# Fitting a nanobody to a DjlA-type helical surface

A protein surface that mixes hydrocarbon with charge poses an awkward chemical problem: a binder has to cover the oily patches without stripping nearby polar groups of their partners. The target here, a co-chaperone DjlA N-terminal domain-containing protein from Pseudoalteromonas, presented such a surface, with aliphatic side chains set among carboxylates and an arginine. All structures were modeled, and every effect on binding is a prediction drawn from them, not a measurement.

Target sequence: MKFEQLLNHLDSGTCVDQLQTESVVDLAVLLMSIDGEVCEKELTVLNQWIEKLCWNSEIEAGLYISNMITHCRDVIAKGDIEHFIHHRMKHIVDAPIKELAYKLTTQLAKADGIVTESESSALKVIEAEL

Starting nanobody: QVQLQESGGGLVQPGGSLRLSCAASGDRIVLNDVGWYRQAPGHQRELVAVKPSEITTHYTESVKGRFTISRDNARKMVYLQMNSLKPEDTAVYYCNAEILVVSGNWVTLRNYWGQGTQVTVSS

Co-folded model of the target and the binder:
């Protein structure tokens, strides 16, 4: 399925499966947290994509994101960023959803105005696994 | 319901030290920006220190080198170590925290203030 076809399916209400949705969100939260501070513009972007992805879990997306911020802070502190990215990218089996992960993380990195070295490095790891 | 509670204020002699604490209570507290402000009688509330992240810190000029802000994200605590206190440091000190607020599938940031703790440095 092409990326444009994925966007059309999302606009028509067709959902991405929850494991792949969670993996995309995990990568997004990593990028939002990588410099230590979460900004409101990044949250706005993420909230819009959560709405499009049709979150379908017993755990609400807001609670999931809150817990994942705490987890990502630990991943970053331990220097496990590349391993975290590799692990989540392996759970994304559909090529257009890998493209979504890269586009969303890129959009988040640009939302606060400055793409930092840490953000750029993480984006390169994601791109290498497309 | 999120609440911030300061403690550690009191009366101290010039040159003395105090450590202020701020406890965030509520469900699923995730701290973002944190800070300390103070208000002396007849003055506007002013920034003392802000700590947006584990690395980034900013202090107002009059307290640099004397005050240290710190945070413990796991315990949901914010601290202000105040050394070499001067009479002009006398004020009510307020904790401010930007906290992640969850509403179903949405997340936003909201600012919360504590009730304040009095610091008095004898003249």
């Amino acid at each position: 399925m092409k990326f444009e076809q994925l966007l059309n399916h999302l606009d028509s209400g067709t959902c991405v499966d929850q494991l792949q949705t969670e993996s995309v969100v995990d990568l997004a939260v990593l990028l939002m947290s990588i410099d230590g501070e979460v900004c409101e513009k990044e949250l706005t972007v993420l909230n819009q994509w959560i709405e499009k992805l049709c979150w379908n879990s017993e755990i609400e997306a807001g609670l999931y994101i809150s817990n994942m911020i705490t987890h990502c802070r630990d991943v970053i502190a331990k220097g496990d960023i590349e391993h975290f990215i590799h692990h989540r990218m392996k759970h994304i089996v559909d090529a257009p959803i890998k493209e979504l992960a890269y586009k969303l993380t890129t959009q988040l990195a640009k939302a606060d105005g400055i793409v930092t070295e840490s953000e750029s490095s993480a984006l390169k790891v994601i791109e290498a696994e497309l | 319901q999120v609440q911030l509670q300061e403690s550690g204020g009191g009366l101290v002699q010039p040159g003395g030290s105090l450590r202020l604490s701020c406890a965030a209570s509520g469900d699923r507290i995730v701290l973002n920006d944190v800070g300390w402000y103070r208000q002396a009688p007849g003055h506007q509330r002013e920034l003392v220190a802000v700590k947006p992240s584990e690395i980034t810190t900013h202090y107002t000029e009059s307290v640099k080198g004397r005050f240290t802000i710190s945070r413990d994200n796991a315990r949901k605590m914010v601290y202000l170590q105040m050394n070499s206190l001067k009479p002009e440091d006398t004020a009510v000190y307020y904790c401010n925290a930007e906290i992640l607020v969850v509403s179903g599938n949405w997340v936003t940031l909201r600012n919360y203030w504590g009730q304040g703790t009095q610091v008095t440095v004898s003249s």

Numbering is sequential along each chain, not by an antibody scheme. At the start, the binder's CDR3 loop lay against target residues including L43, N47, G62 and I69, while CDR1 reached target V38 and R73. Each candidate was made from the running best and compared with it. Mutations always refer to the binder.

## 1. Candidate N32Q

N32Q, in CDR1, ranked far worse. The asparagine had rested on target V38 and hydrogen-bonded to its backbone. Glutamine keeps the amide but adds a methylene, which may have been too much to accommodate. The model found no reliable binding arrangement, so crowding remains an inference.

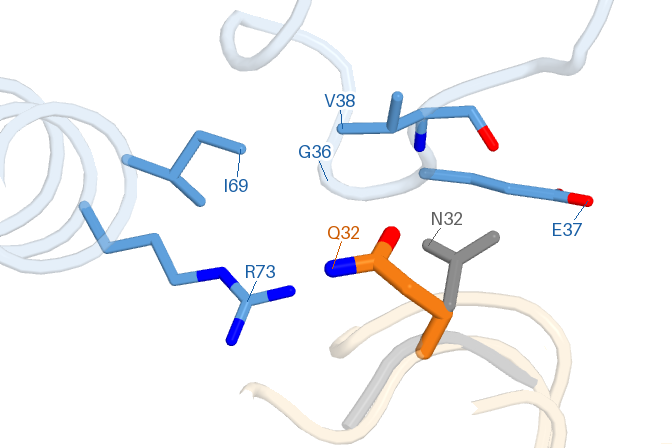
N32Q is overlaid on the earlier pose near target V38 and R73, with the old side chain gray, the new one orange and target residues blue. Dashes in these pictures mark polar contacts in a single prediction; the text counts only contacts that most of the models share.

## 2. Candidate G104I/N105F/W106Y

The calculation strongly disfavored G104I/N105F/W106Y, in CDR3. Binder G104 had made a backbone-to-backbone hydrogen bond with target G62, N105 had bonded to the backbone of target A61, and W106 had leaned on target N47. Bulky replacements for the glycine and asparagine could have disturbed this close approach, but no dependable complex emerged to single out a cause.

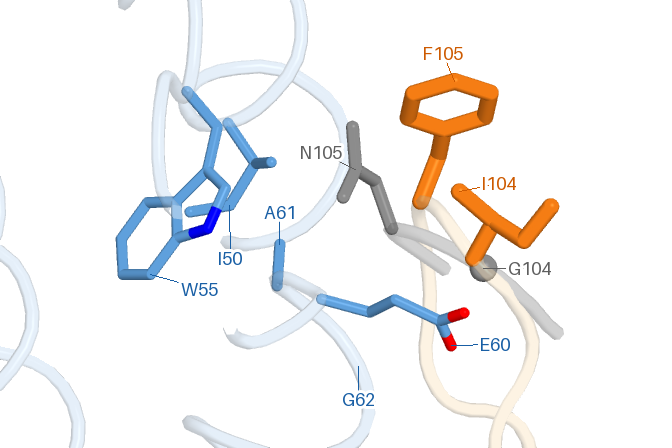
G104I and N105F are shown with target I50, W55, E60, A61 and G62.

## 3. Candidate L100T/V107L

L100T/V107L, also in CDR3, ranked much worse. L100 had covered target L43, S66 and I69, while V107 had sat against target L43, G62 and I65. Threonine offers less hydrocarbon, and leucine needs more room than valine. Either might have spoiled the fit, and the binder could not be placed with confidence.

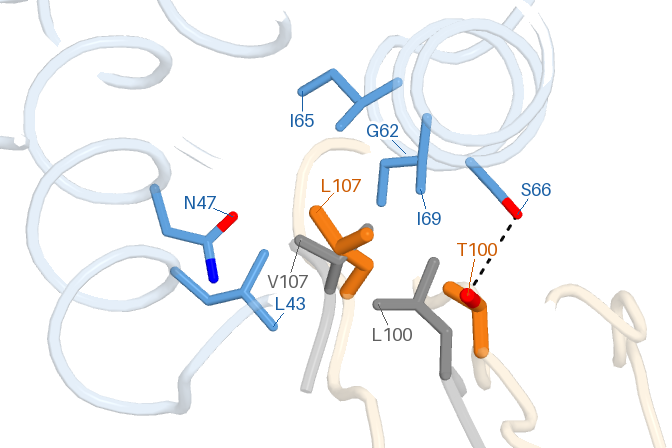
V107L and L100T are shown with target L43, N47, G62, I65, S66 and I69.

## 4. Candidate D33Q/W106Q

D33Q/W106Q ranked better and became the running best. In CDR1, D33 had held a negative charge near target E37, which the neutral glutamine only grazed. In CDR3, Q106 lay against target N47 as the tryptophan had, although binder L100 lost contact with target L43. Relief of charge repulsion is a plausible explanation, but neither mutation was tested alone.

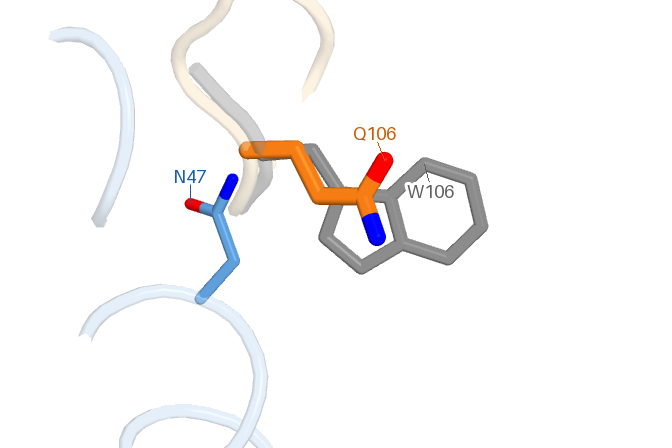
W106Q is shown beside target N47.

## 5. Candidate R28T/G104A/L109V

R28T/G104A/L109V was disfavored by the calculation. In CDR1, T28 gave up the arginine's contact with target L63. In CDR3, A104 lost the backbone bond to target G62, and the shorter V109 kept target E40 but no longer reached L43. Binder N105 also stopped packing against target A61. Binder L100 gained target V38, apparently too little compensation for these scattered losses.

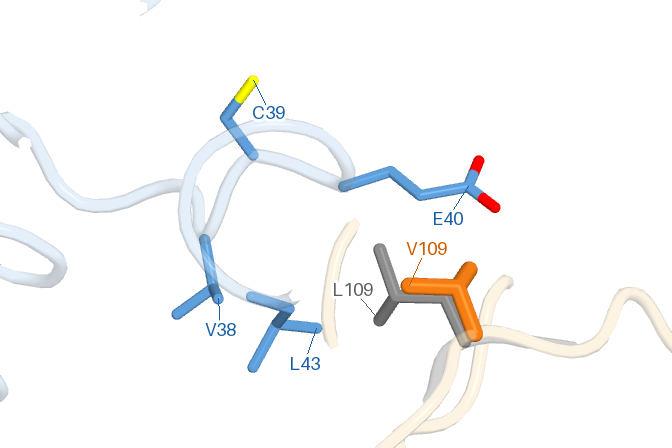
L109V is shown with target V38, C39, E40 and L43.

## 6. Candidate Q33Y/G104V

Q33Y/G104V ranked worse. Y33, like the glutamine, only brushed target E37. V104 touched target E60 and bonded to the backbones of A61 and G62, and binder R28 traded target L63 for a salt bridge with E60. Despite these and other new contacts, binder N105 lost both its hydrogen bond and its packing with target A61, a possible cost of enlarging its neighbor.

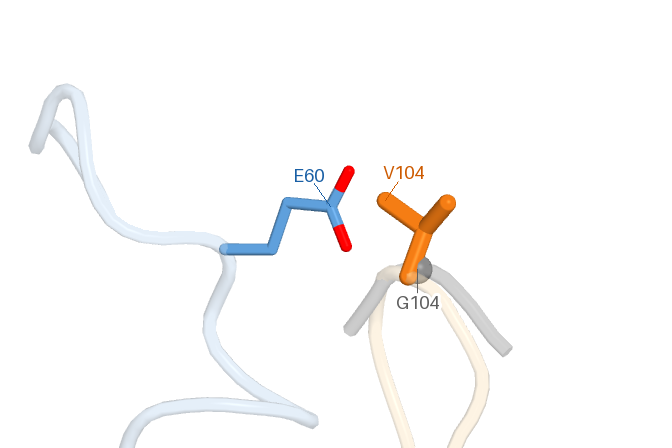
G104V is shown beside target E60.

## 7. Candidate Q106E/L109R

With Q106E/L109R, in CDR3, the design ranked far worse. Q106 had lain against target N47, and L109 against target E40 and L43. Arginine might seem a match for E40, but it put a charge where leucine had covered hydrocarbon, while E106 added acid near an already acidic surface. With no credible bound arrangement, both explanations stayed tentative.

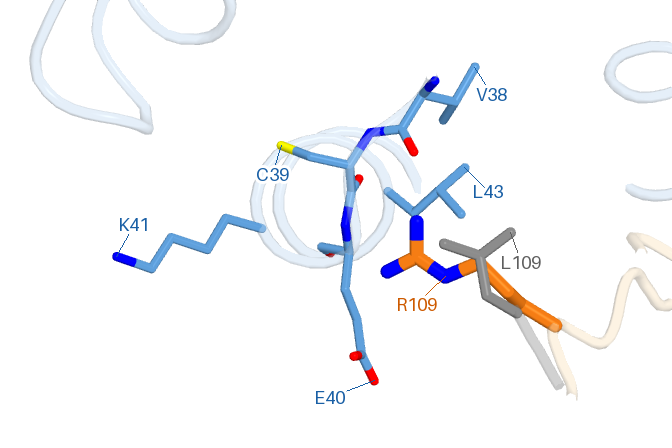
L109R is overlaid on the earlier pose near target V38, C39, E40, K41 and L43.

## 8. Candidate L31F

L31F, in CDR1, left the ranking essentially unchanged and was not kept. Both residues hydrogen-bonded to target R73 through their backbone. A contact of that kind can survive a side-chain swap, and the ring found no new partner.

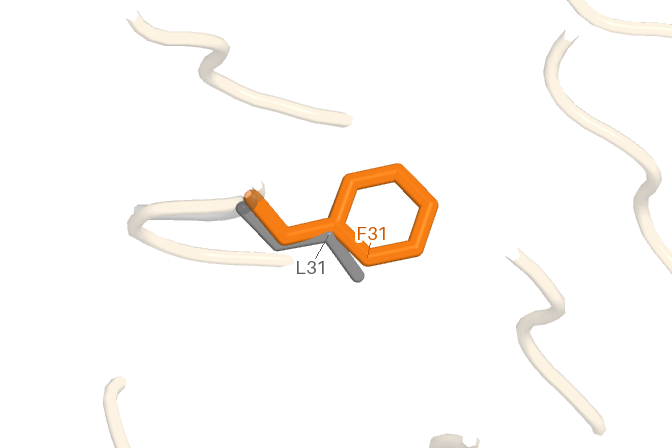
L31F is shown, with no target residue close enough to be drawn.

## 9. Candidate E54D/T56K/L100F

The calculation favored E54D/T56K/L100F, making it the running best. In CDR2, position 54 had no persistent target contact before or after, whereas K56 gained a hydrogen bond to the backbone of target D35. In CDR3, F100 spanned target V38, L43 and I69, where leucine had reached only I69. A broad ring suits such an aliphatic patch, though the gain cannot be assigned to one mutation.

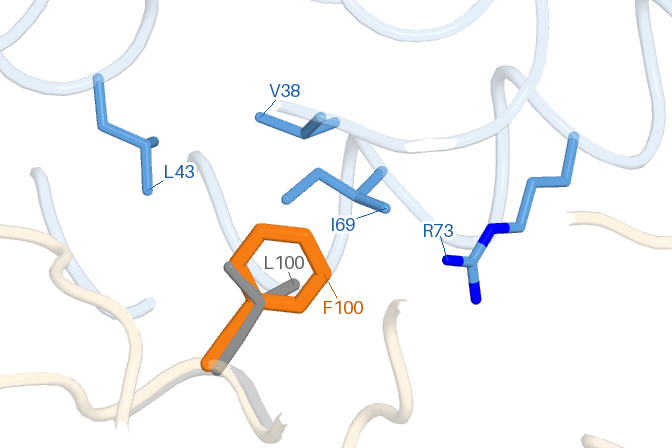
L100F is shown with target V38, L43, I69 and R73.

## 10. Candidate R28I/F100P/N105F

R28I/F100P/N105F ranked much worse. I28 lost touch with target L63, and P100 left the patch that phenylalanine had covered. F105 exchanged the asparagine's contacts with target I50 and A61 for a backbone bond to G62. New CDR1 contacts with target S66 and R73 apparently could not offset so much lost packing.

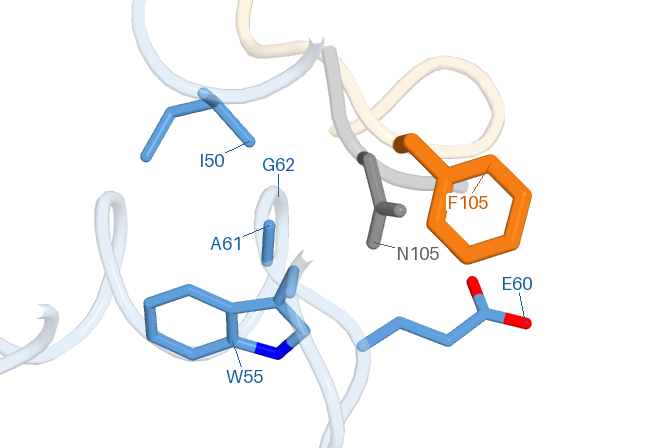
N105F is shown with target I50, W55, E60, A61 and G62.

## 11. Candidate F100Y

F100Y, in CDR3, ranked about the same, so phenylalanine stayed. Tyrosine covered the same target residues, V38, L43 and I69. The ring seemed to supply the useful surface, with the hydroxyl tolerated but adding no evident benefit.

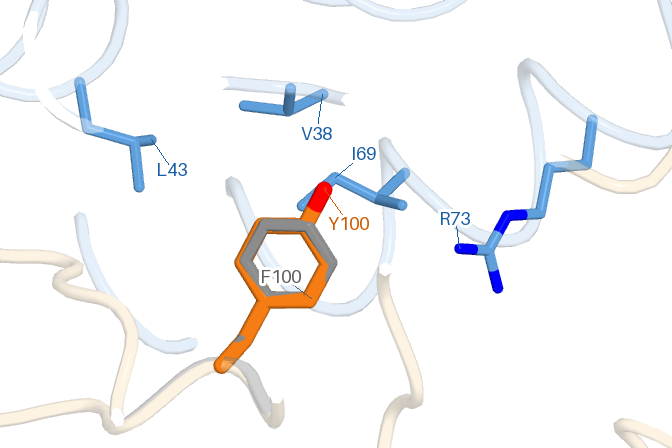
F100Y is shown with target V38, L43, I69 and R73.

## 12. Candidate N32V/P52D/T108G

N32V/P52D/T108G was heavily disfavored, and the model settled on no trustworthy complex. N32 had bonded to the backbone of target V38, P52 in CDR2 had rested on target E37, and T108 in CDR3 had skimmed target L43 and N47. Valine's branching might have crowded its site, aspartate could have repelled E37, and glycine might have loosened the loop.

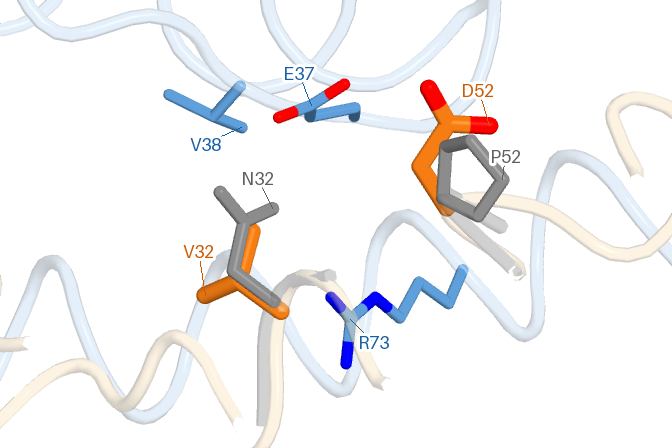
N32V and P52D are overlaid on the earlier pose near target E37, V38 and R73.

## 13. Candidate N32G

N32G ranked better and took over as the running best. Glycine gave up the bond to target V38 and only grazed R73, and the binder shifted on the target. Binder R28 left target L63 for a salt bridge with E60, V30 met target S66, and S53 met target R73. The contacts of binder L31 with target R73 and binder P52 with target E37 disappeared.

Removing the side chain probably allowed a better overall seating. That would also fit the poor results with glutamine and valine here.

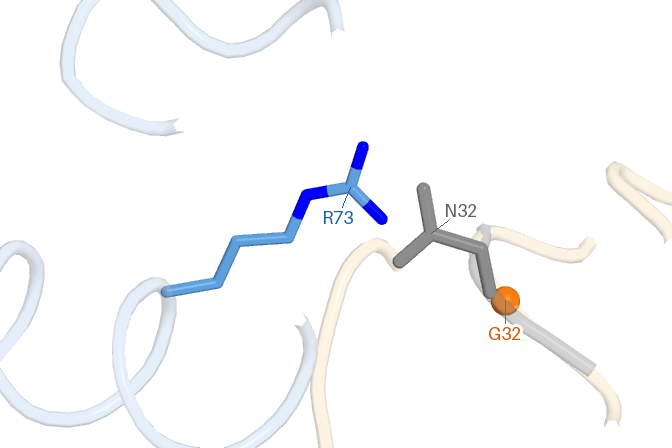
N32G is shown near target R73, with the old binder laid onto the new pose.

## 14. Candidate S53I/I55S/V107Q

S53I/I55S/V107Q ranked far worse and could not be positioned reliably. In CDR2, S53 had hydrogen-bonded to target D74, and I55 had lain across target D74, A77 and K78. V107 still sat against target L43, G62 and I65. The mutations removed a hydroxyl from a polar contact and made nonpolar side chains polar, so any of them could have contributed.

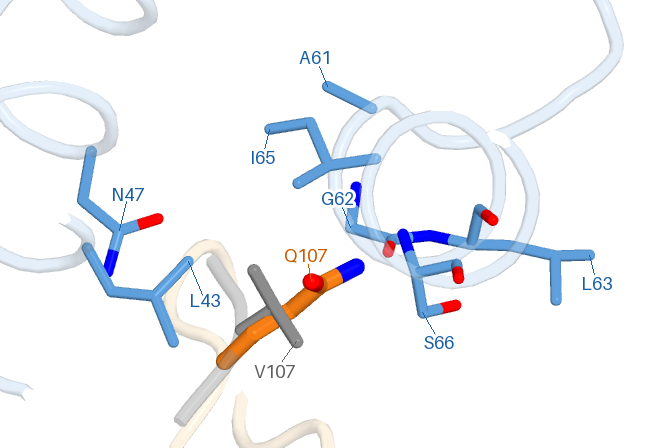
V107Q is overlaid on the earlier pose near target L43, N47, G62 and I65.

## 15. Candidate F100D

The calculation strongly disfavored F100D. In the shifted arrangement, the CDR3 phenylalanine had covered target S66 and I69. No convincing complex formed with aspartate, probably because a small charged group lost that packing and would be costly to bury against hydrocarbon.

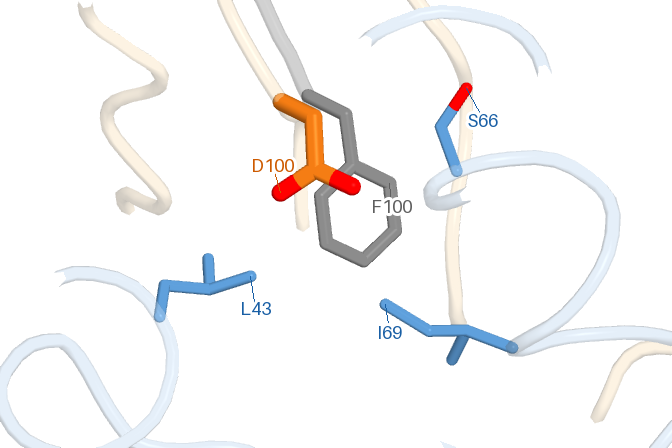
F100D is overlaid on the earlier pose near target L43, S66 and I69.

## 16. Candidate V102I/Q106W

V102I/Q106W, in CDR3, ranked level with the running best and was not adopted. I102 touched target G62 and L63 as valine had. W106 preserved the contact with target N47 and a hydrogen bond to E51, adding packing on E51, while binder P52 gained a backbone bond to target R73. These extras brought no clear predicted advantage.

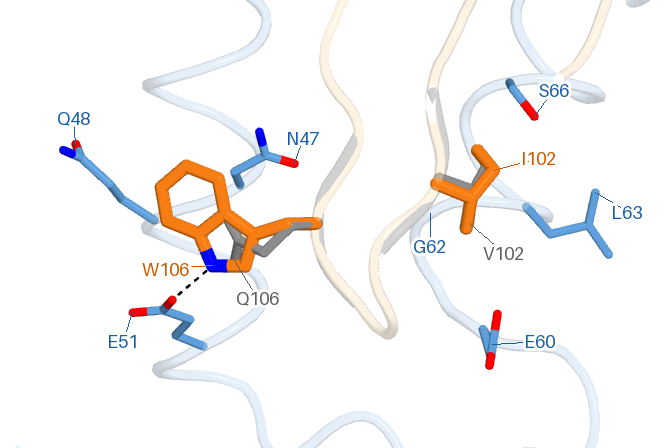
V102I and Q106W are shown with target N47, E51, G62 and L63.

## What the predictions favored

Candidate 13 was the overall best, carrying N32G, D33Q, E54D, T56K, L100F and W106Q. It ranked far better than the start, and its interface was confidently modeled.

Final nanobody: QVQLQESGGGLVQPGGSLRLSCAASGDRIVLGQVGWYRQAPGHQRELVAVKPSDIKTHYTESVKGRFTISRDNARKMVYLQMNSLKPEDTAVYYCNAEIFVVSGNQVTLRNYWGQGTQVTVSS

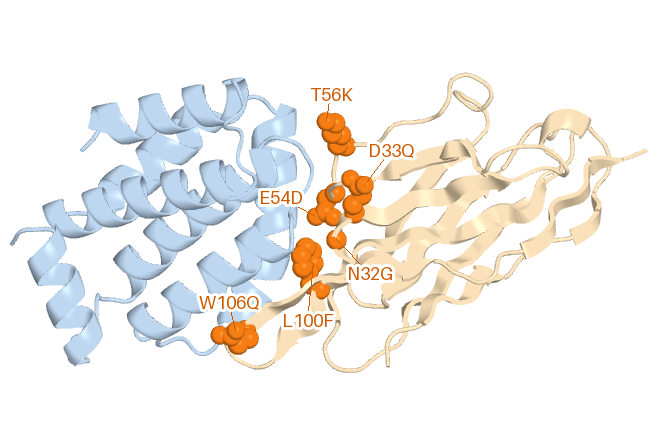
The final complex is shown with the target pale blue, the binder pale orange and side chains that differ from the start as orange spheres.

The predictions favored a nonpolar CDR3 core: an aromatic ring at binder position 100 over target S66 and I69, with V107 and L109 against target L43. Beside it, G104 and N105 bonded to the target backbone around A61 and G62. Enlarging G104 or replacing V107 never accompanied a gain, though these changes always came with other mutations. Positions 31, 102 and 106 seemed more forgiving.

Around that core, the calculation favored glycine at binder position 32, and the best design had a neutral residue at 33. Binder R28 and E98 formed salt bridges with target E60 and R73, while binder S53 bonded to target D74 and I55 covered target A77 and K78. The predictions argued against glutamine at 32 and aspartate at 100 and, less directly, against polar replacements in the core or acids beside the target's carboxylates.